A tyrosine on one helix of the ribosomal silencing factor RsfS, from Aeromonadales, was the landmark of the site approached here by a 114-residue nanobody. Hydrophobic side chains from helix and sheet made up much of the site, alongside several acidic residues. All structures and outcomes below came from computational prediction, not measurement, and real binding may differ.

The target sequence: MIINTTNEFDTTAKLQEAAIRSLESSKALDIIAIDVKEHSSITDTMLICTGTSNRHVCAIADRLVDYLAKHGIHGVEVDGTAEGKWVLADLGNVMVHIMQDEARQRYQLENLYRCMAAGIDEQ

The starting nanobody: QVQLVETGGGLVQPGGSLRLSCTASGFRFRSLFETWYRQAPGKQRELVAVIERESGRANYTDSVRGRFTISRDNTKNMVYLQMNSLKPEDTAVYYCNVLISDSWGQGTQVTVSS

A model of the two together, with the target as the first chain:
């Protein structure tokens, strides 16, 4: 039995697709997915997307939580900065980073996660 | 609110070593990664090293692989960067981050003079 269970979202692939649908419906920009299953003990997929303002970033996160709750996935934790420049939604097997463009460029999370996905032999 | 303090920087000759420390407080739940970044004058901040909090798995940018080691002390919530075989190209302000915060400390200056 999956902790955030529904029959519809019982795999990482299905959960990832559901999350992407919610992000798209909230007009999140530049959505990417990075598979880290073989290189992370915490999650299987990192989703990264961009919101255009602190309010948009927070709204994307709120809508994602609400969408998943309507489909039987409860207890999604959301962490963020006080100014809404970067919010993390922890879906378990999928982690969603919702960031304003400035924060996304500053932290280079895509590079970090691609490095982790490629493993220790990064040459 | 997250508070980050980097220490351990200094002036060192090429080939020397330094150990940087990061104390972090005020962060909340399940952070995934702890990182070191650096920023040289006139350049963008770049990723140096990353460690996964739970497993301790680490990775590095190519320019420091084999010379730098990131580590953490789970009981103290401290992150370290052991820097060996330092080169003038390593001169920068070094910053740590816990990747659930857009907060930065002042950084710690590392200068490798040739």
């Amino acid at each position: 039995m999956i902790i955030n269970t529904t029959n519809e979202f019982d795999t990482t692939a299905k959960l990832q697709e559901a999350a992407i649908r919610s992000l798209e419906s909230s007009k999140a920009l530049d959505i990417i997915a990075i598979d880290v299953k073989e290189h992370s003990s915490i999650t299987d997929t990192m989703l990264i997307c961009t919101g255009t303002s602190n309010r948009h970033v927070c709204a994307i996160a709120d809508r994602l939580v609400d969408y998943l709750a309507k489909h039987g996935i409860h207890g999604v934790e959301v962490d963020g900065t006080a100014e809404g420049k970067w919010v993390l939604a922890d879906l378990g097997n999928v982690m969603v980073h919702i960031m304003q463009d400035e924060a996304r460029q500053r932290y280079q999370l895509e590079n970090l996660y691609r490095c982790m996905a490629a493993g220790i032999d990064e040459q | 609110q997250v508070q980050l303090v980097e220490t351990g920087g200094g002036l060192v000759q090429p080939g020397g070593s330094l150990r940087l420390s990061c104390t972090a407080s005020g962060f909340r739940f399940r952070s995934l990664f702890e990182t070191w970044y650096r920023q040289a004058p006139g350049k963008q901040r770049e990723l140096v090293a990353v460690i996964e909090r739970e497993s301790g798995r680490a990775n590095y940018t190519d320019s420091v692989r084999g010379r730098f080691t990131i580590s953490r002390d789970n009981t103290k919530n401290m992150v370290y960067l052991q820097m060996n075989s330092l080169k003038p190209e390593d001169t920068a302000v070094y910053y740590c981050n816990v990747l659930i915060s857009d907060s930065w400390g002042q950084g710690t200056q590392v200068t490798v003079s040739s």

Numbering runs sequentially along each chain, not by an antibody scheme. In the starting model, that tyrosine, target Tyr107, was surrounded by the binder's CDR3 and its framework residues Tyr37 and Trp104. In CDR1, Leu32 and Phe33 covered hydrophobic surface, while Arg28 and Arg30 paired with target Asp79 and Asp90. CDR2 lay against the target loop from His39 to Ile42. Each variant was built on the best design so far, the incumbent, and compared with it.

The first variant, p.Asp102Tyr in CDR3, was predicted to be tolerated, leaving the starting design in place. The aspartate had formed a salt bridge with target Arg106 and a hydrogen bond to Tyr107, whereas the tyrosine rested against target Lys85, Trp86 and Tyr107. Aromatic packing seemed to be an even trade for the polar contacts.

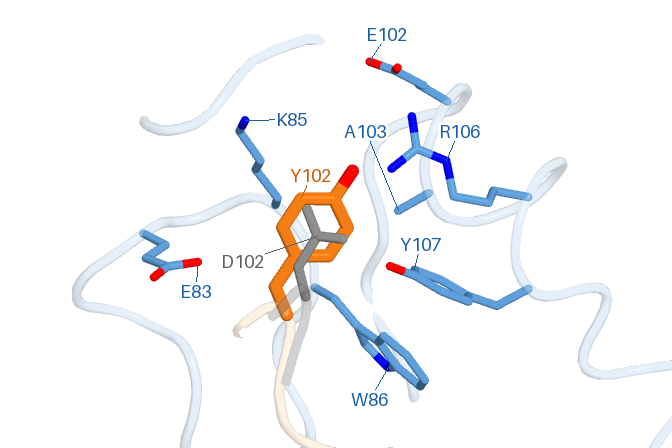
The p.Asp102Tyr site, with the old side chain in gray, the new in orange, and target residues including Trp86, Arg106 and Tyr107 in blue. These views use one predicted model apiece and draw its polar contacts as dashes; the discussion ignores those that don't recur across predictions.

Combining p.Phe29Arg/p.Leu32Thr/p.Asp102Ile also made no appreciable predicted difference. In CDR1, position 29 let go of target Asp79, and Thr32 only grazed Ile42 where leucine had covered target Ile42, Met46 and Met95. Binder Ile102 exchanged its predecessor's polar contacts for packing against target Trp86, which may have offset those losses.

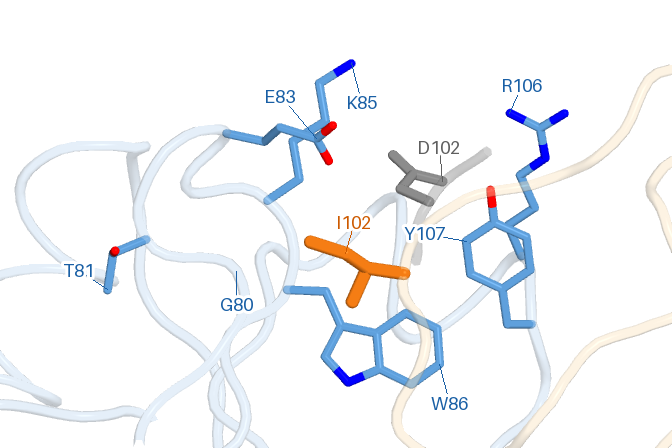
The p.Asp102Ile mutation with target Trp86, Arg106 and Tyr107.

The variant p.Phe29Met/p.Val50Thr/p.Arg57Gly was predicted to be tolerated and was not kept. Met29 stretched beyond target Asp79 to reach Glu77, Val78 and Leu88. In CDR2, Thr50 held target Leu112 but lost Met116, and Gly57 gave up target His39, so a gain in one loop perhaps balanced losses in the other.

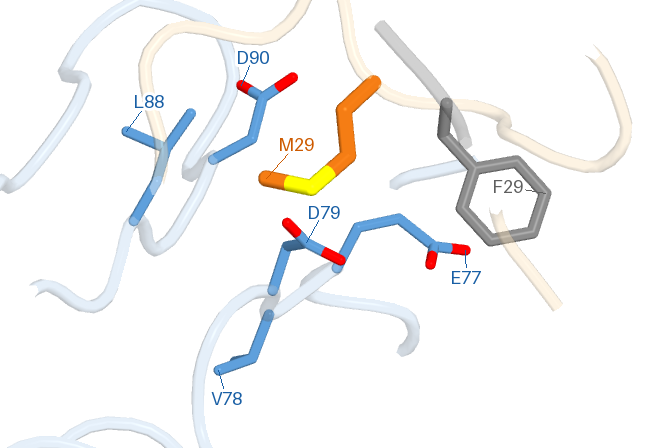
The p.Phe29Met mutation with target Glu77, Val78, Asp79 and Leu88.

With p.Phe33Tyr/p.Leu99Ile/p.Ile100Pro, the change was predicted to be advantageous, and this variant became the incumbent. Tyr33 kept the ring's contacts with target Met46, Leu112, Tyr113 and Met116 and added Ile42. In CDR3, Ile99 retained target Trp86 and Leu109 but left Tyr107 and Leu112, while Pro100 settled onto Trp86 and Leu88, which isoleucine had only brushed. Closer packing, and possibly a loop stiffened by proline, apparently outweighed the loss of salt bridges from binder Arg28 and Asp102. No single mutation could be credited.

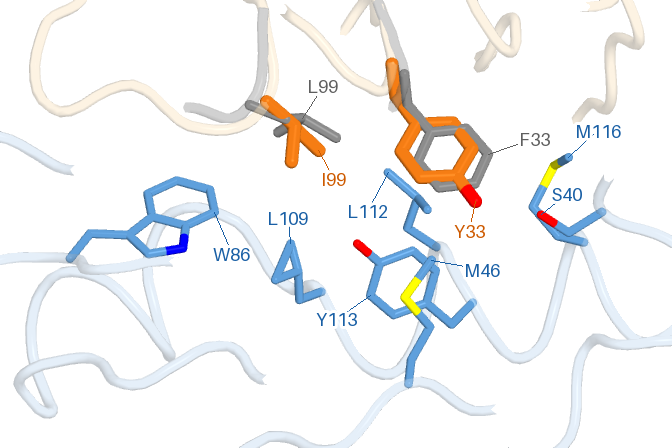
The p.Phe33Tyr/p.Leu99Ile mutations with target Met46, Trp86, Leu109, Leu112, Tyr113 and Met116.

On this new background, p.Asp102Arg was predicted to be damaging. Asp102 had by then been resting on target Thr81; arginine instead reached Asp79 for a salt bridge, lay against Trp86 and made a backbone hydrogen bond with Tyr107. Binder Leu32 lost target Leu88, but the contacts overall did not explain the setback.

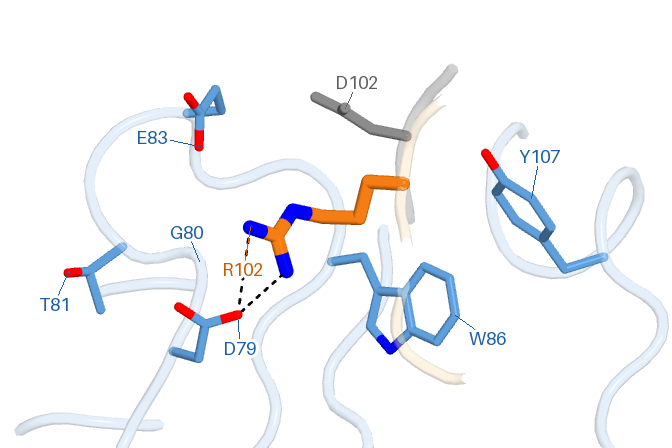
The p.Asp102Arg mutation with target Asp79, Thr81, Trp86 and Tyr107.

The prediction for p.Arg28Asn/p.Arg30Lys/p.Tyr33Phe was neutral, and the incumbent stood. Position 28 lost only glancing contacts, Lys30 did not maintain the salt bridge to target Asp90, and Phe33 still met target Ile42, Met46 and Tyr113, though not Leu112 or Met116. Neither that salt bridge nor the tyrosine hydroxyl appeared essential.

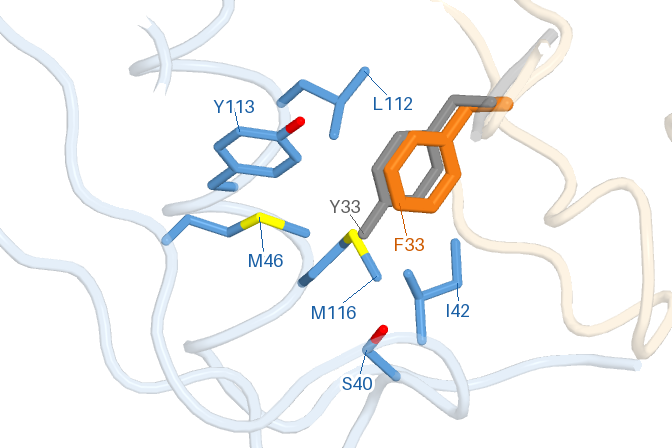
The p.Tyr33Phe mutation with target Ile42, Met46, Leu112, Tyr113 and Met116.

Next, p.Arg30Ser/p.Glu34Leu/p.Pro100Gly was predicted to be damaging. Ser30 replaced the bridge to target Asp90 with a hydrogen bond to Asp79, and position 34 made no lasting contact in either form. Gly100 scarcely reached target Trp86, where proline had covered both Trp86 and Leu88. A looser, less well packed CDR3 was a plausible cause, although the glycine was not tested alone.

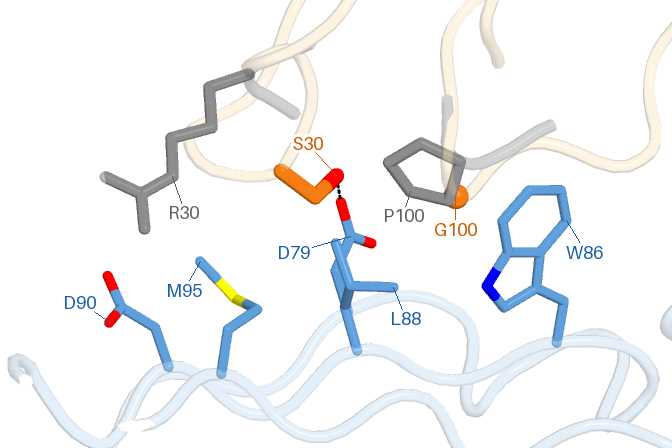
The p.Arg30Ser/p.Pro100Gly mutations with target Asp79, Trp86, Leu88 and Asp90.

Removing a charge through p.Asp102Asn was predicted to be tolerated, without displacing the incumbent. A contact with target Thr81 gave way to a faint one with Tyr107, suggesting that the carboxylate had contributed little here.

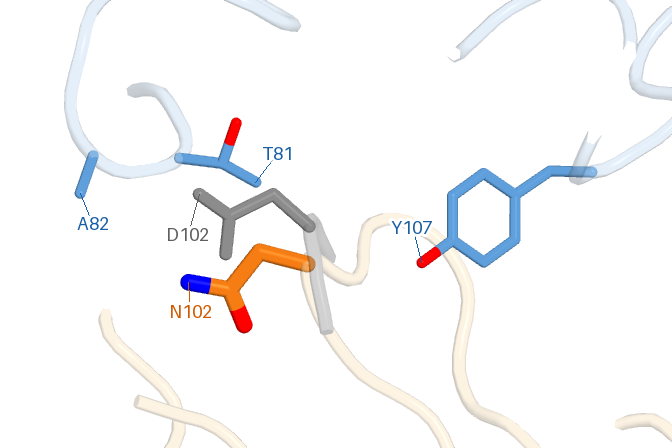
The p.Asp102Asn mutation with target Thr81, Ala82 and Tyr107.

Likewise, p.Arg30His left the prediction about level and was not carried forward. Histidine made a backbone hydrogen bond with target Asp79 in place of the salt bridge to Asp90. As a single mutation, it was cleaner evidence that this ion pair was dispensable.

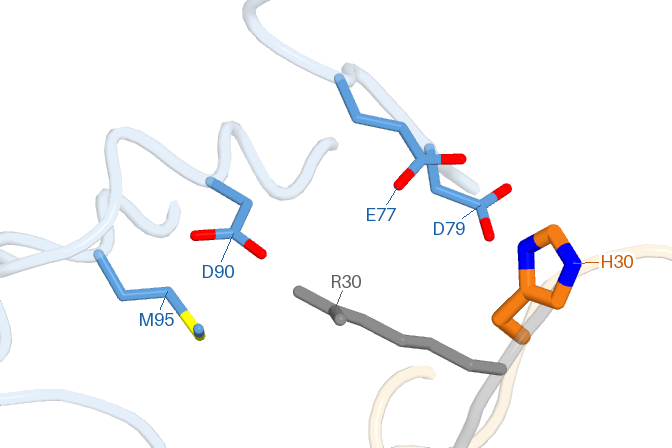
The p.Arg30His mutation with target Glu77, Asp79, Asp90 and Met95.

In CDR2, p.Arg57Tyr was predicted to be strongly advantageous and gave a new incumbent. Arginine had lain against target His39 and hydrogen bonded to its backbone. Tyrosine kept the packing against His39 but also covered target Met116 and bonded to that residue's backbone instead. Around it, binder Leu47 and Val50 gained contact with target Cys115, and binder Asn59 bonded to the Met116 backbone. A rigid ring with a polar tip seemed well suited to span the target's loop and helix, drawing its neighbours in as well.

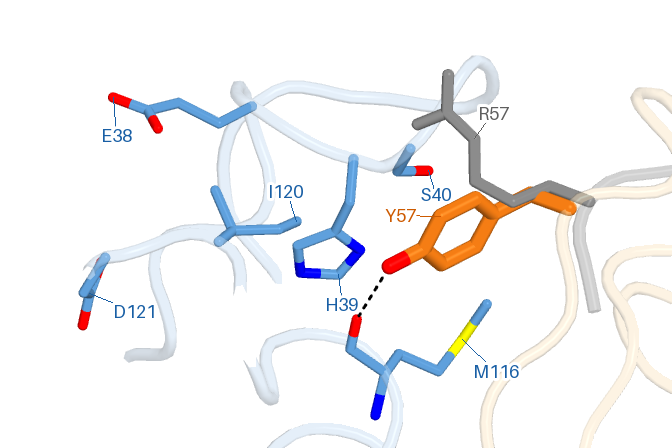
The p.Arg57Tyr mutation with target His39, Met116 and Ile120.

Enlarging a CDR3 side chain with p.Ile99Phe was predicted to be severely damaging. In the current incumbent, Ile99 sat among target Trp86, Tyr107 and Leu112; phenylalanine went instead to His97, Leu109 and Tyr113. Binder Leu32, Tyr33 and Tyr37 lost their respective contacts with target Leu88, Ile42 and Tyr107. The ring was probably too bulky for a space that had accepted leucine and isoleucine.

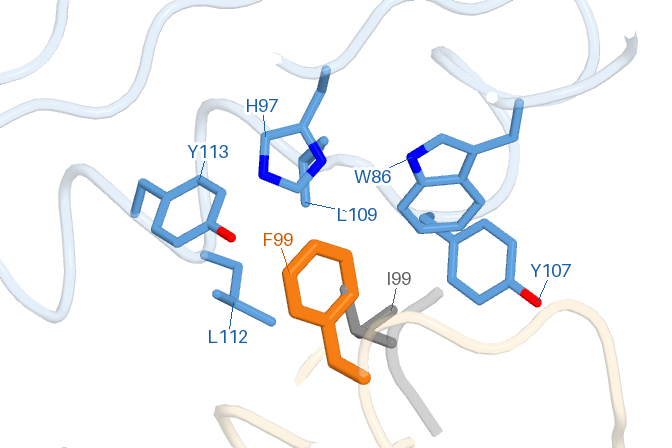
The p.Ile99Phe mutation with target Trp86, His97, Tyr107, Leu109, Leu112 and Tyr113.

Heavy damage was also predicted for p.Arg28Tyr/p.Tyr33Leu/p.Ser101Thr. Arg28, which in this incumbent bridged to target Asp79 and bonded to the backbones of Asp79 and Trp86, became a tyrosine with no stable partner. Leu33 lost target Ile42 and the hydrogen bond to Tyr113, while Thr101 traded packing on target Tyr107 for a backbone hydrogen bond. Renewed polar contacts from binder Asp102 did not compensate. Since phenylalanine had served at position 33, losing the ring was a reasonable suspect, though not an isolated one.

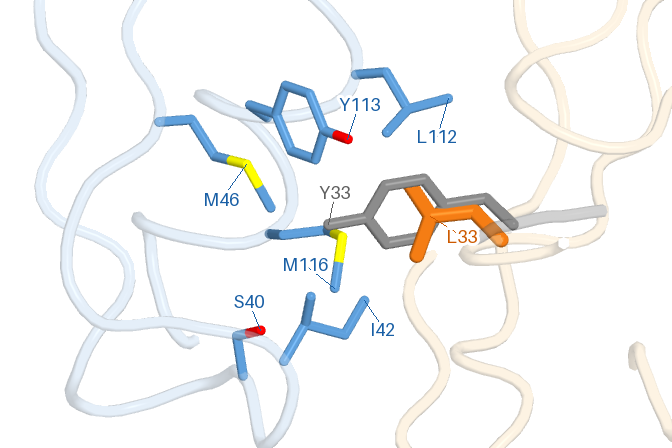
The p.Tyr33Leu mutation with target Ile42, Leu112, Tyr113 and Met116.

The variant p.Arg28Thr/p.Leu32Ser/p.Tyr57Lys was predicted to be highly damaging. Thr28 lost the arginine's contacts, and Ser32 kept target Ile42 but not Leu88 or Met95. Lys57 stayed on target His39 and bonded to the Glu38 backbone, but abandoned Met116. Binder Leu47 and Val50 also came away from target Cys115, undoing contacts that had arrived with Tyr57.

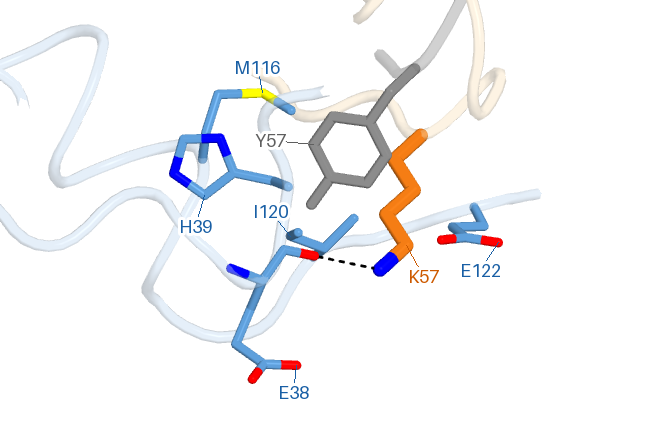
The p.Tyr57Lys mutation with target Glu38, His39 and Met116.

A related set, p.Leu32Ser/p.Glu54Lys/p.Tyr57Lys, was again strongly damaging in the prediction. The binder shifted its pose, Ser32 disengaged, and Lys57 merely skimmed target His39 and Met116. Position 54 was marginal both before and after. The two mutations shared with the previous variant pointed to lost hydrophobic packing, but their contributions could not be separated.

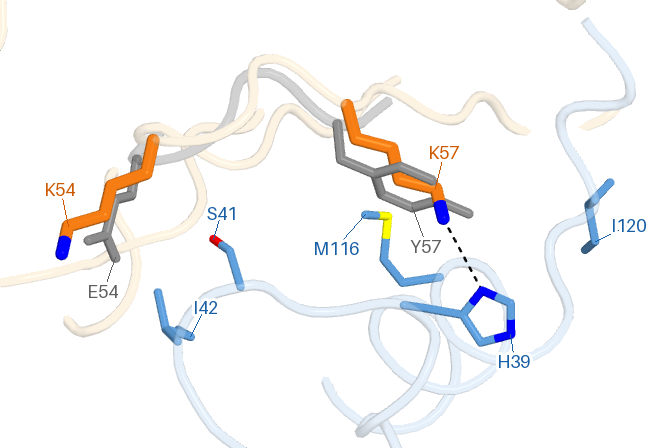
The p.Glu54Lys/p.Tyr57Lys mutations with target His39, Ser41, Ile42 and Met116.

On its own, p.Arg28Thr was predicted to be tolerated, and the incumbent remained. The links to target Asp79 and Trp86 disappeared and the pose moved, with binder Leu47 and Val50 gaining target Leu109 as binder Leu32 and Tyr33 shed some packing. Losing Arg28 was therefore unlikely to account by itself for the earlier large setbacks.

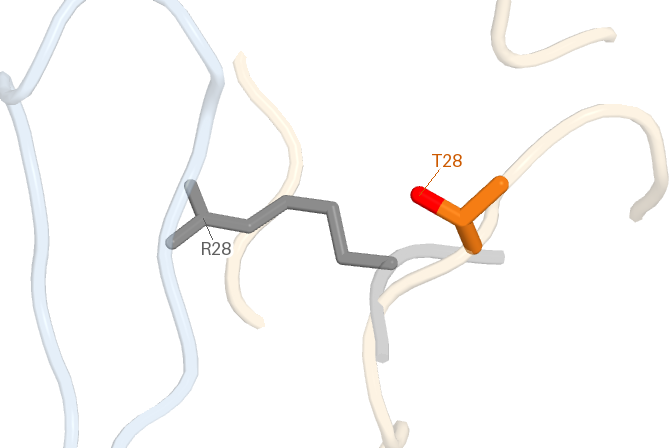
The p.Arg28Thr mutation, with the old binder superposed on the new pose and no target residue near enough to be drawn.

For p.Phe29Val/p.Tyr33Gly/p.Thr35Tyr, all in CDR1, the predicted effect was severely damaging. Previously Phe29 had rested on target Glu77, Tyr33 had lain among target Ile42, Leu112, Tyr113 and Met116, and Thr35 had just reached Leu112. The variant could not be placed reliably on the target, so its contacts were unknown. Removing the ring at 33 or crowding the interface at 35 could each have contributed.

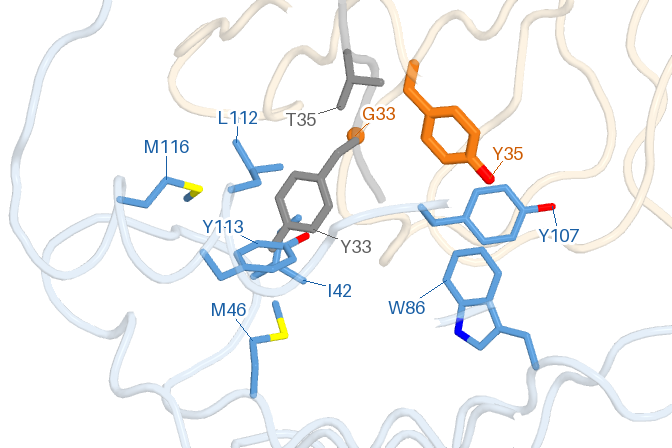
The p.Tyr33Gly/p.Thr35Tyr mutations with target Ile42, Leu112, Tyr113 and Met116.

The CDR2 mutation p.Val50Asn was predicted to be damaging. Valine had touched target Leu112, Cys115 and Met116, whereas asparagine kept only Leu112, and binder Tyr57 and Asn59 lost hydrogen bonds to the backbone of that helix. An amide probably suited this nonpolar patch poorly. Threonine, tolerated earlier alongside other mutations and before Tyr57 was present, had at least preserved valine's branched shape.

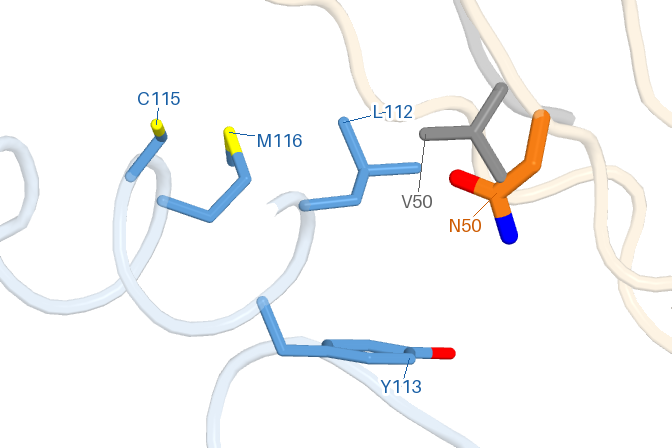
The p.Val50Asn mutation with target Leu112, Tyr113, Cys115 and Met116.

The best design overall thus carried p.Phe33Tyr/p.Arg57Tyr/p.Leu99Ile/p.Ile100Pro. It was predicted to be far better than the starting nanobody, with a confidently modelled interface.

Its sequence: QVQLVETGGGLVQPGGSLRLSCTASGFRFRSLYETWYRQAPGKQRELVAVIERESGYANYTDSVRGRFTISRDNTKNMVYLQMNSLKPEDTAVYYCNVIPSDSWGQGTQVTVSS

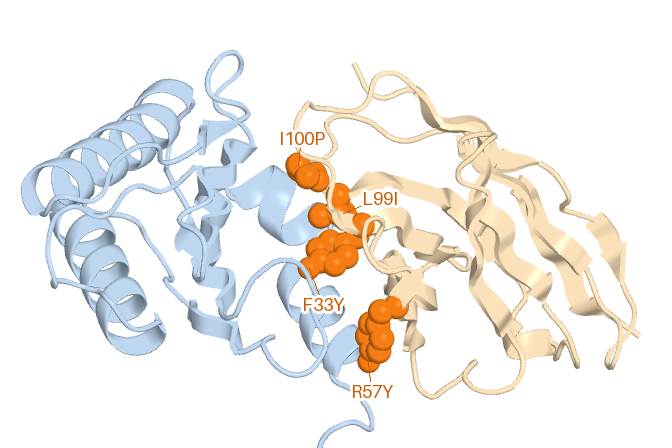
The whole final complex, with the target in pale blue, the binder in pale orange and the side chains that differ from the start as orange spheres.

The predictions favored a binder that closely covered the target's hydrophobic surface, from Trp86 and Leu88 on the sheet to Leu112, Cys115 and Met116 on the helix. The clearest preference was for tyrosine at binder position 57, spanning target His39 and Met116. Single mutations also supported a compact nonpolar residue at 50 and a branched aliphatic one at 99. Combined mutations suggested, less firmly, an aromatic ring at 33, proline at 100 and leucine at 32, although threonine had been tolerated there early on. In both the starting and final models, binder Tyr37 and Trp104 held target Tyr107, and binder Glu52 bonded to target Ser40 and Ser41; those positions were never varied.

The salt bridges from binder positions 28, 30 and 102 appeared expendable, though arginine at 102 was disfavored. The predictions also argued against phenylalanine at 99, asparagine at 50, and combinations that replaced the packing side chains at 32, 33, 57 or 100 with smaller or charged ones.